# Mutations in a nanobody designed against Flavobacterium phosphoglycerate mutase

The target is phosphoglycerate mutase from Flavobacterium.

Target sequence: MRKLIISLLFLVLSAGAWSQTTTIYLIRHAEKVDNSKNPDLSKSGWERAEHWKTILNQVPLKAVYSTDYLRTVQTATPTVTSKNLEIIKYDPKTLDLEKLKNEHKGQAILIVGHSNTTPDLANKIINQKVYAPIDDTVFGNLYIITISGNEVSHQLLQGL

Starting nanobody, numbered sequentially along the chain: QVQLQESGGGLVQPGGSLRLSCIASGRTSDIFYMGWFRQVPGKERTFVSGIYGRSDYTYYVNSVKGRFTISRDRAKNTVYLQMNSLKPEDTAVYYCAARTFDGLKQYWGQGTQVTVSS

The predicted pose of the binder on its target:
């Protein structure tokens, strides 16, 4: 009886620890109005940003990260507005991935970036060179990375 | 750095109309989003409508589409919500919201009560 109770309590505590999962969602900014240095989103870009809000509606995001450009900030804006979150700015060149993972252990986060930096960041998190740069005409890629202990899994959904 | 003040709430019969206004003051040149939320007691605030960017892209939740219209007068730093064909389920406190680009912070007004009942 006492050995069974102690073993059951240990299994519950162990299962709780092993079930802690960090989920990282990565997307490129939506369509831009032009090729100027820091453009707004186009009309279709805003429609896509609203679509991202709908896709992520049931995801319990704890934080949203964006590079410091209008197109990336605006892509995140419908989502952070509906969830009453603030956008955290980051620089892809200086982002400390271990600090990021530790700060959001057991949480879900969104990271908005660019055609080169978004797949590059996904590759750095999974520690493998799996994902190529995004074609300039593609805006509907969703990278999903799941971290549980030392295990890292990933998937890419396209056409969103 | 941004202050928001709503007005135009009140009591109205079903099928009636109200126009809400929200005046922004302070550091308004950085505002790139303004919009409306509503809250029923005991529930969280929920998004109603927004107006975004320099091109004034507009968005509405499905339950108000075709009945509500958001617009902005940039010269007066004012956003409006024209609410037509009001229903009892539109009864709520309506809050104005804004975001500025430089701070990425969301600002809130004090709220204005809208009551739809016979």
């Amino acid at each position: 009886m006492r050995k069974l109770i102690i073993s059951l309590l240990f299994l519950v505590l162990s299962a709780g620890a092993w079930s802690q999962t960090t989920t990282i969602y990565l997307i490129r900014h939506a369509e831009k109005v032009d090729n100027s240095k820091n453009p707004d989103l186009s009309k279709s870009g805003w429609e896509r940003a609203e679509h991202w809000k709908t896709i992520l509606n049931q995801v319990p995001l704890k934080a949203v990260y964006s590079t410091d450009y209008l197109r990336t900030v605006q892509t995140a804006t419908p989502t952070v507005t509906s969830k009453n979150l603030e956008i955290i700015k980051y620089d892809p060149k200086t982002l400390d991935l271990e600090k990021l993972k530790n700060e959001h252990k057991g949480q879900a986060i969104l990271i908005v970036g660019h055609s080169n930096t978004t797949p590059d960041l996904a590759n750095k998190i999974i520690n493998q060179k799996v994902y190529a740069p995004i074609d300039d005409t593609v805006f509907g890629n969703l990278y999903i990375i799941t971290i549980s202990g030392n295990e890292v899994s990933h998937q890419l959904l396209q056409g969103l | 750095q941004v202050q928001l003040q709503e007005s135009g709430g009140g009591l109205v019969q079903p099928g009636g109309s109200l126009r809400l206004s929200c005046i922004a003051s302070g550091r308004t040149s950085d505002i790139f989003y303004m919009g409306w939320f509503r809250q029923v007691p005991g529930k969280e605030r929920t998004f109603v409508s927004g107006i975004y960017g320099r091109s004034d892209y507009t968005y509405y939740v499905n339950s108000v589409k075709g009945r509500f219209t958001i617009s902005r007068d940039r010269a007066k730093n004012t956003v409006y919500l024209q609410m037509n064909s009001l229903k009892p389920e539109d009864t709520a406190v309506y809050y104005c919201a804004a975001r500025t680009f430089d701070g990425l912070k969301q600002y809130w007004g004090q709220g204005t009560q809208v009551t739809v009942s016979s």

All structures and effects on binding are computed predictions, not measurements.

## Candidate 1

The binder's Tyr57 to Ser (CDR2) and Leu104 to Tyr (CDR3) are evaluated in the starting design, the first template, which cannot be placed reliably on the target. The candidate is predicted to be a looser binder than the template. Its placement is also uncertain, so contacts offer no explanation.

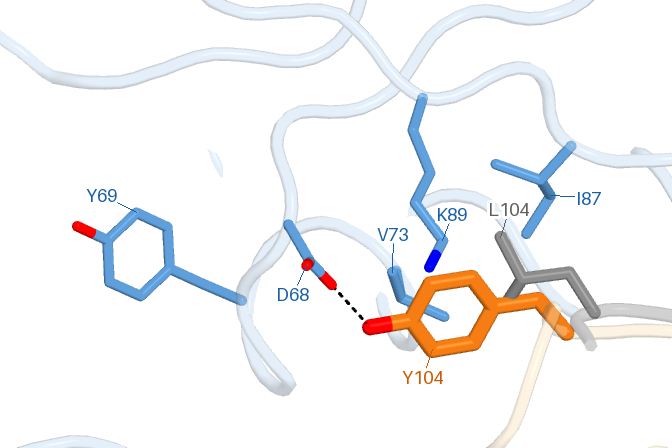
Leu104 to Tyr near target Tyr69, Val73, Ile87 and Lys89, with the old side chain gray, the new one orange and target residues blue. Each close-up shows one of several predicted models, with close polar atoms joined by dashes; some don't hold up in repeat predictions, and the text doesn't count them.

## Candidate 2

Ser55 to Val (CDR2) and Gly103 to Ser (CDR3) alter residues with no assignable contacts. With both in place, the binder outperforms the template in the prediction and replaces it. Val55 grazes target Leu41, Lys43 and Trp46, while Ser103 finds no consistent partner. A small nonpolar group may suit this patch, though neither mutation is tested alone.

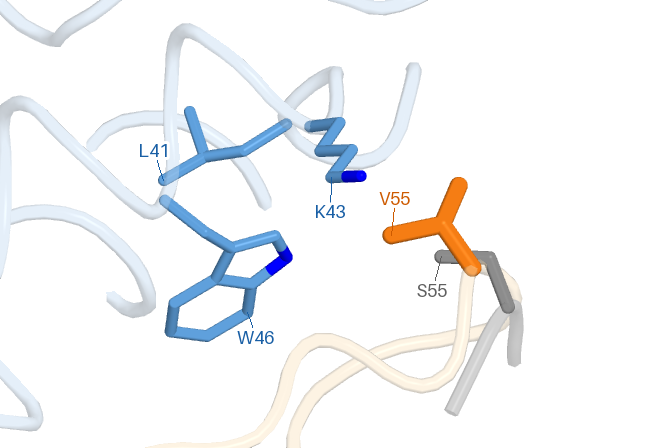
Ser55 to Val with target Leu41, Lys43 and Trp46.

## Candidate 3

This candidate combines Val55 to Ile with Arg99 to Pro and Phe101 to Leu in CDR3. Besides the light contacts of Val55, Arg99 lies against target Val80, hydrogen-bonds to Thr81 and the Leu85 backbone, and forms a salt bridge with Glu86. Phe101 rests on target Asp68, Tyr69, Leu70 and Val73.

Following these mutations, predicted binding is greatly reduced, and no reliable pose remains. Removing arginine's hydrogen-bond donors and the aromatic ring together probably weakens two anchors at once.

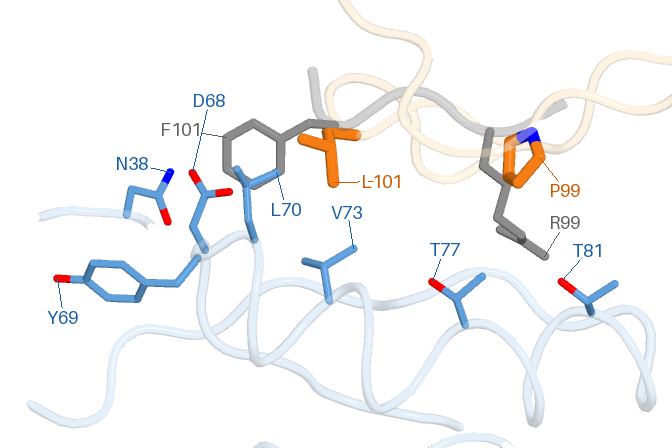
Phe101 to Leu and Arg99 to Pro with target Tyr69, Leu70, Val73 and Thr81.

## Candidate 4

Tyr57 to Phe accompanies Gln106 to Glu in CDR3. Tyr57 lies along target Trp46, Glu47 and Glu50, and the Gln106 backbone hydrogen-bonds to target Glu86. With the pair introduced, computed affinity falls sharply and the binding mode becomes uncertain. The lost hydroxyl may matter beside the glutamates, or the new negative charge may repel target Glu86.

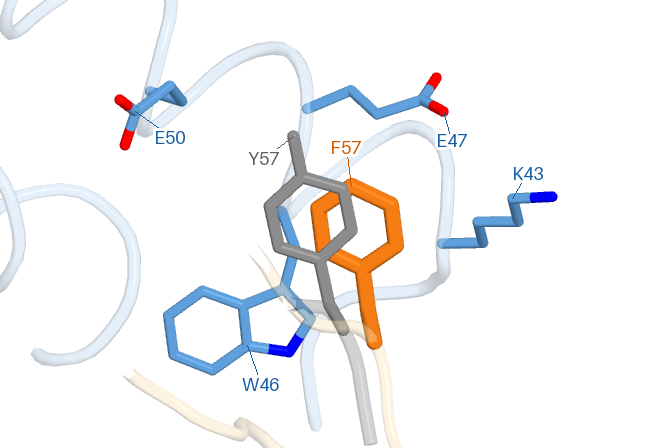
Tyr57 to Phe with target Lys43, Trp46, Glu47 and Glu50.

## Candidate 5

Under evaluation are Phe32 to Tyr (CDR1), Arg54 to Ser (CDR2) and Lys105 to Arg (CDR3). Phe32 contacts target Val73, Gln74 and Thr77, Arg54 forms a salt bridge with target Asp40, and Lys105 brushes target Glu86. The result is predicted to be a far tighter binder and becomes the template.

Tyr32 keeps the ring's contacts, reaches target Trp46 and hydrogen-bonds to Thr77. Ser54 hydrogen-bonds to target Asp40 through both backbone and side chain. Arg105 still only brushes target Glu86, and Leu104 leaves target Val73. The new hydrogen bonds plausibly outweigh the lost salt bridge, although individual contributions are unresolved.

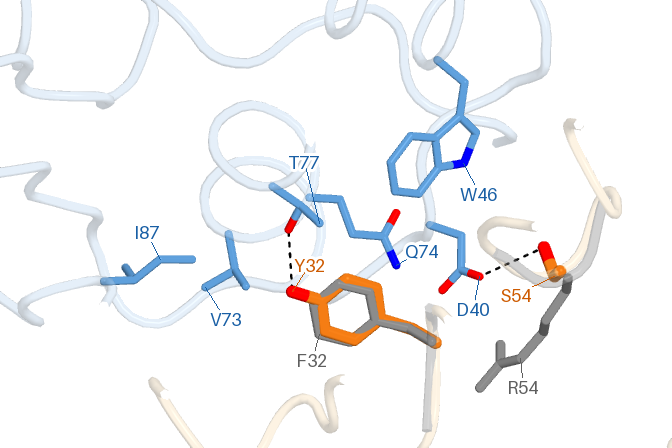
Phe32 to Tyr and Arg54 to Ser with target Asp40, Trp46, Val73, Gln74 and Thr77.

## Candidate 6

Tyr57 to Asp, Phe101 to Tyr and Arg105 to His alter the residues facing, respectively, the target's Trp46 to Glu50 stretch, its Asp68 to Val73 patch and its Glu86. With these in place, the binder is predicted to underperform the template badly, and has no dependable pose. Asp57 would bring a negative charge toward target Glu47 and Glu50, and the hydroxyl of Tyr101 may fit poorly in a largely nonpolar site.

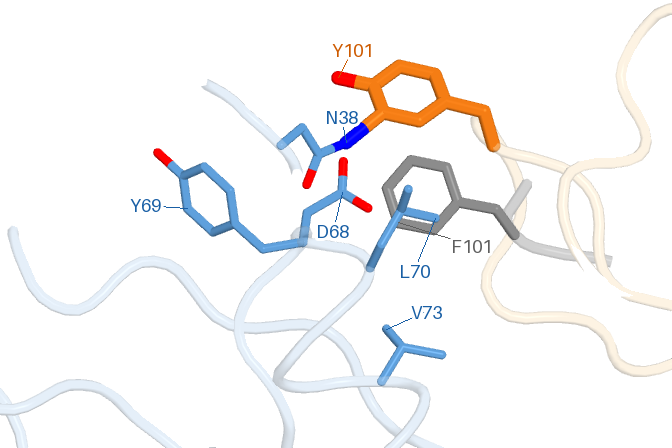
Phe101 to Tyr with target Asp68, Tyr69, Leu70 and Val73.

## Candidate 7

Arg99 to Trp is paired with Leu104 to Ser. Arg99 engages target Val80, Thr81 and Leu85, while Leu104 leans on target Lys89 and shares a backbone hydrogen bond with Ile87. Following these mutations, modelled binding is much reduced. No reliable pose emerges, so it is unclear whether either residue, or their combination in this loop, is responsible.

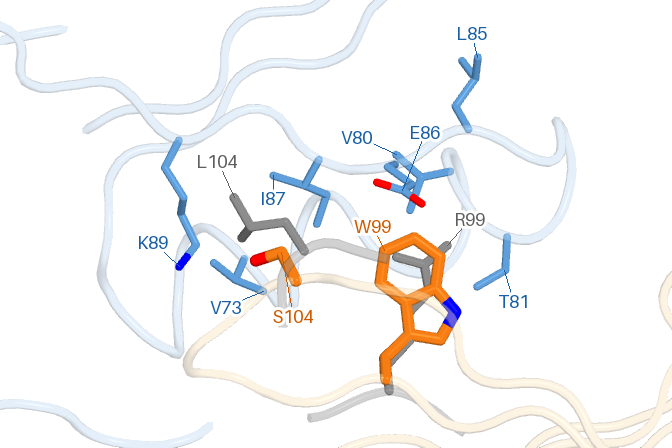
Arg99 to Trp and Leu104 to Ser with target Val80, Thr81, Glu86, Ile87 and Lys89.

## Candidate 8

The mutations are Tyr52 to Gln in CDR2 and Leu104 to Ile. Tyr52 rests against target Trp46 and Thr77, and Leu104 adjoins target Ile87 and Lys89. Once they are introduced, predicted affinity falls steeply and the binder cannot be placed with confidence. Glutamine probably cannot replace a broad ring against tryptophan, and branching in isoleucine may disturb the backbone pairing.

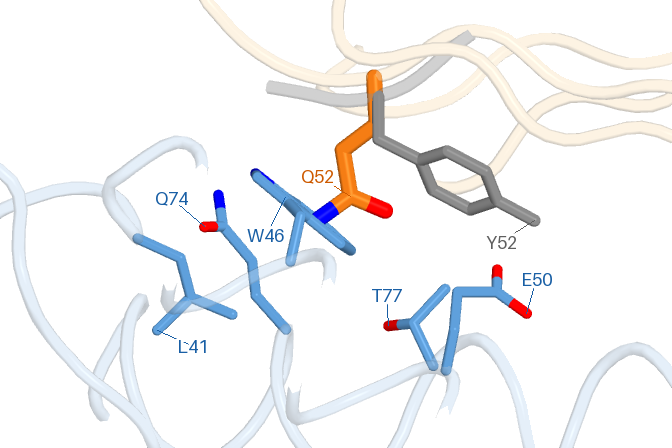
Tyr52 to Gln, laid onto the template's pose, with target Trp46, Glu50 and Thr77.

## Candidate 9

Here Tyr33 to Phe (CDR1) joins Arg99 to Leu and Leu104 to Ser. Tyr33 skims target Thr81, Arg99 hydrogen-bonds to target Thr81 and Leu85, and Leu104 pairs with the target's Ile87 backbone. The candidate is expected to be a far looser binder than the template.

Phe33 has no stable contact, and Leu99 only grazes target Thr77 and Thr81. Ser104 hydrogen-bonds to target Lys89 but lacks the Ile87 pairing, and Ser54 loses its backbone bond to target Asp40. These lost hydrogen bonds probably contribute.

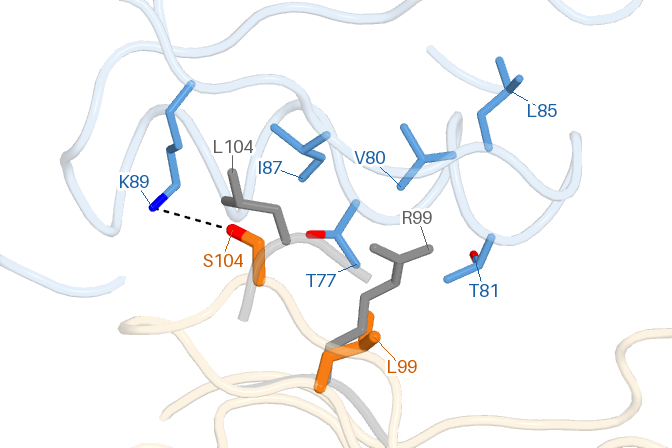
Arg99 to Leu and Leu104 to Ser with target Thr77, Thr81, Ile87 and Lys89.

## Candidate 10

Thr100 to Ser changes a CDR3 residue without a consistent partner, and Leu104 to Ser again changes the neighbor of target Ile87 and Lys89. With both in place, the binder is predicted to outperform the template and is carried forward.

Ser100 remains unengaged. Ser104 preserves the backbone bond to target Ile87 and trades packing on Lys89 for a hydrogen bond to Glu86, while framework Phe47 leaves target Thr81. The new bond may help, but candidates 7 and 9 suggest that the value of Ser104 depends on the surrounding residues.

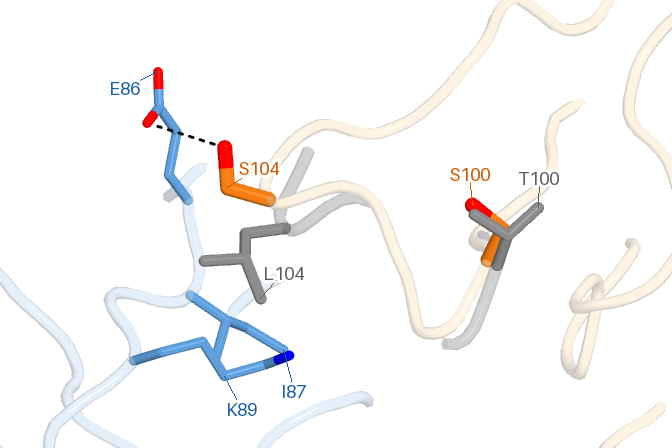
Leu104 to Ser and Thr100 to Ser with target Glu86, Ile87 and Lys89.

## Candidate 11

Ser29 to Gly (CDR1) is combined with Arg99 to Trp. Ser29 makes no lasting contact, whereas Arg99 still holds target Val80, Thr81 and Leu85. Following the two mutations, computed binding is strongly reduced, with no trustworthy pose. Glycine may loosen CDR1, or this version of CDR3 may accommodate tryptophan poorly; contacts cannot settle the question.

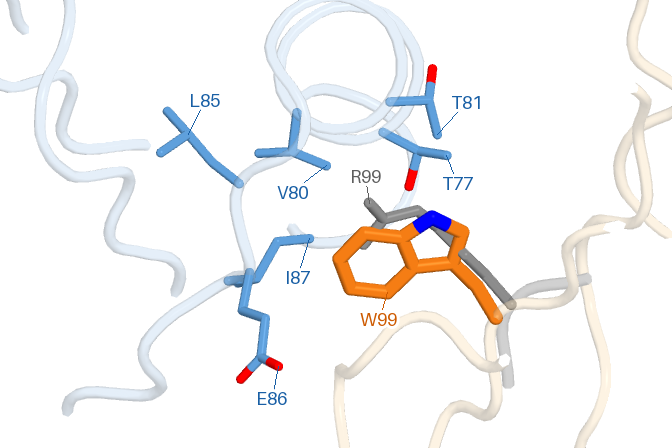
Arg99 to Trp with target Thr77, Val80, Thr81 and Leu85.

## Candidate 12

Arg99 to Lys, Phe101 to Tyr and Ser104 to Thr are all conservative. Arg99 bonds to target Thr81 and Leu85, Phe101 covers the target's Tyr69 patch and bonds through its backbone to Lys89, and Ser104 bonds to target Glu86 and Ile87. With the three introduced, predicted affinity drops sharply.

The binder shifts position: Lys99 forms a salt bridge with target Asp40, Tyr101 meets target Lys43, and Thr104 disengages. Tyr57 gains a hydrogen bond to target Glu50, but Tyr32 loses target Trp46, Gln74 and its bond to Thr77. The original fit seems to depend on precise side-chain shapes.

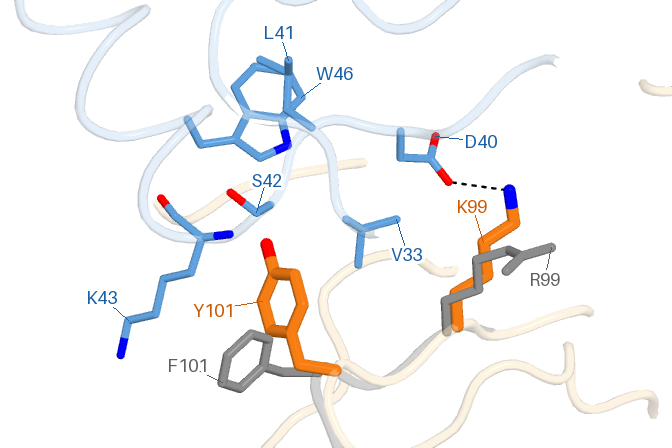
Phe101 to Tyr and Arg99 to Lys, with the template laid onto the candidate's pose, beside target Asp40, Lys43 and Trp46.

## Candidate 13

Val55 to Ile and Arg99 to Tyr are evaluated together. Val55 sits against target Lys43, and Arg99 against target Val80, Thr81 and Leu85. The outcome is a much looser predicted binder than the template, without a settled pose. Isoleucine may crowd its site, or tyrosine may miss the bond to target Thr81.

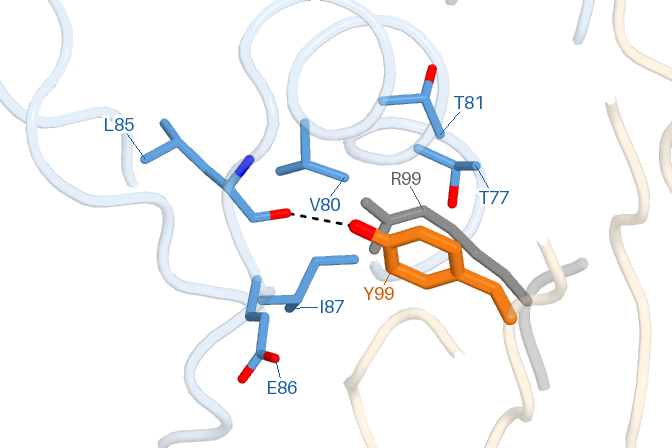
Arg99 to Tyr with target Thr77, Val80, Thr81 and Leu85.

## Candidate 14

Arg99 to Trp now comes with Asp102 to Ser and Gln106 to Pro, all in CDR3. Arg99 has the same partners as before, Asp102 has no regular partner, and Gln106 brushes target Thr81. With these in place, the binder outperforms the template in the prediction and succeeds it.

Trp99 lies against target Thr77, Val80 and Ile87 and keeps a hydrogen bond to Thr81. Tyr33 now reaches target Thr77, and Tyr52 exchanges that contact for packing and a hydrogen bond at Glu50. Tyr57 leaves target Glu50, and Ser104 loses its bond to target Glu86. Ser102 and Pro106 make no persistent contacts, but since Trp99 fares poorly in candidates 7 and 11, they may shape the loop to accept it.

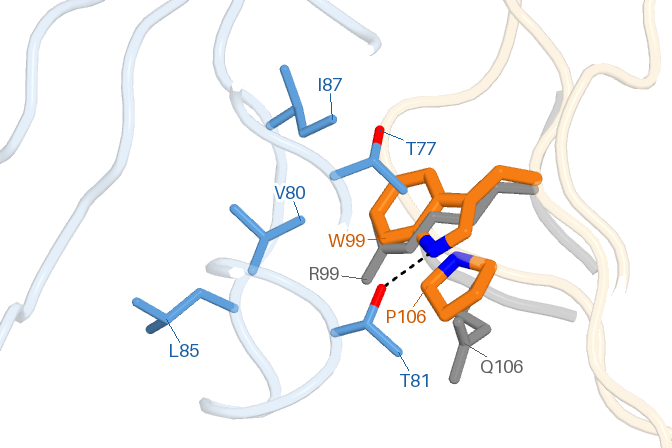
Arg99 to Trp and Gln106 to Pro with target Thr77, Val80, Thr81 and Ile87.

## Candidate 15

Tyr59 to Glu (CDR2) is paired with Arg105 to Tyr. Tyr59 rests on target Glu50, and Arg105 now forms a salt bridge with target Glu86. Following these mutations, predicted binding is reduced.

Glu59 places a like charge beside target Glu50, and Tyr105 offers target Glu86 a neutral hydrogen bond. Tyr57 and Ser104 gain contacts, while Tyr33 and Tyr52 lose packing. Poorer charge matching at both glutamates is the likely cause.

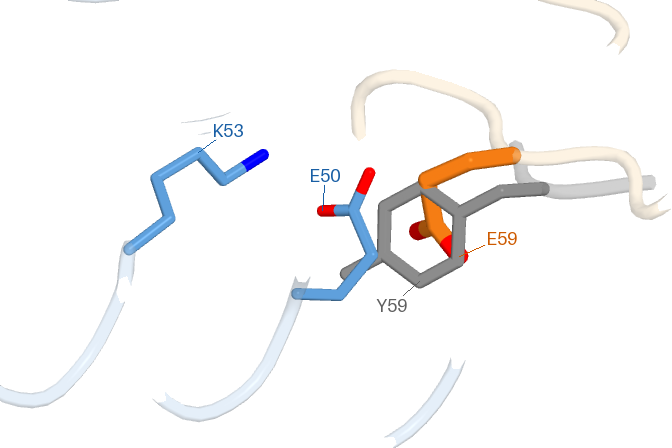
Tyr59 to Glu with target Glu50 and Lys53.

## What the predictions favor

Candidate 14 is the best design overall, with a confidently modelled interface and far better predicted binding than the start.

Final sequence: QVQLQESGGGLVQPGGSLRLSCIASGRTSDIYYMGWFRQVPGKERTFVSGIYGSVDYTYYVNSVKGRFTISRDRAKNTVYLQMNSLKPEDTAVYYCAAWSFSSSRPYWGQGTQVTVSS

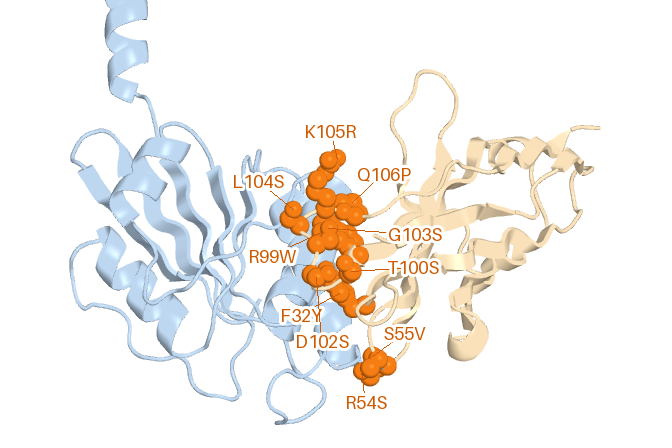
The final complex, with the target pale blue, the binder pale orange and side chains that differ from the start as orange spheres.

The predictions favor aromatic side chains over the target's helices. The binder's Tyr32 spans target Trp46, Val73, Gln74 and Thr77, hydrogen-bonding to the last, and Phe101 covers target Asp68 to Leu70 and Val73. Tyr52, Tyr57 and Tyr59 line the target helix from Lys43 to Glu50, with the small, nonpolar Val55 at Lys43. Position 99 appears to need a large side chain that both covers target Val80 and hydrogen-bonds to Thr81: arginine, or tryptophan in a suitable loop.

At the target's loops, polar partners are favored: Ser54 for target Asp40, Arg105 for target Glu86, and backbone hydrogen bonds from Ser104 and Phe101 to target Ile87 and Lys89.

The predictions disfavor acidic residues facing target Glu47, Glu50 or Glu86, and replacement of the binder's Tyr52, Tyr57 or Phe101, even by close relatives. Because every candidate carries several mutations, these preferences are inferences from combinations.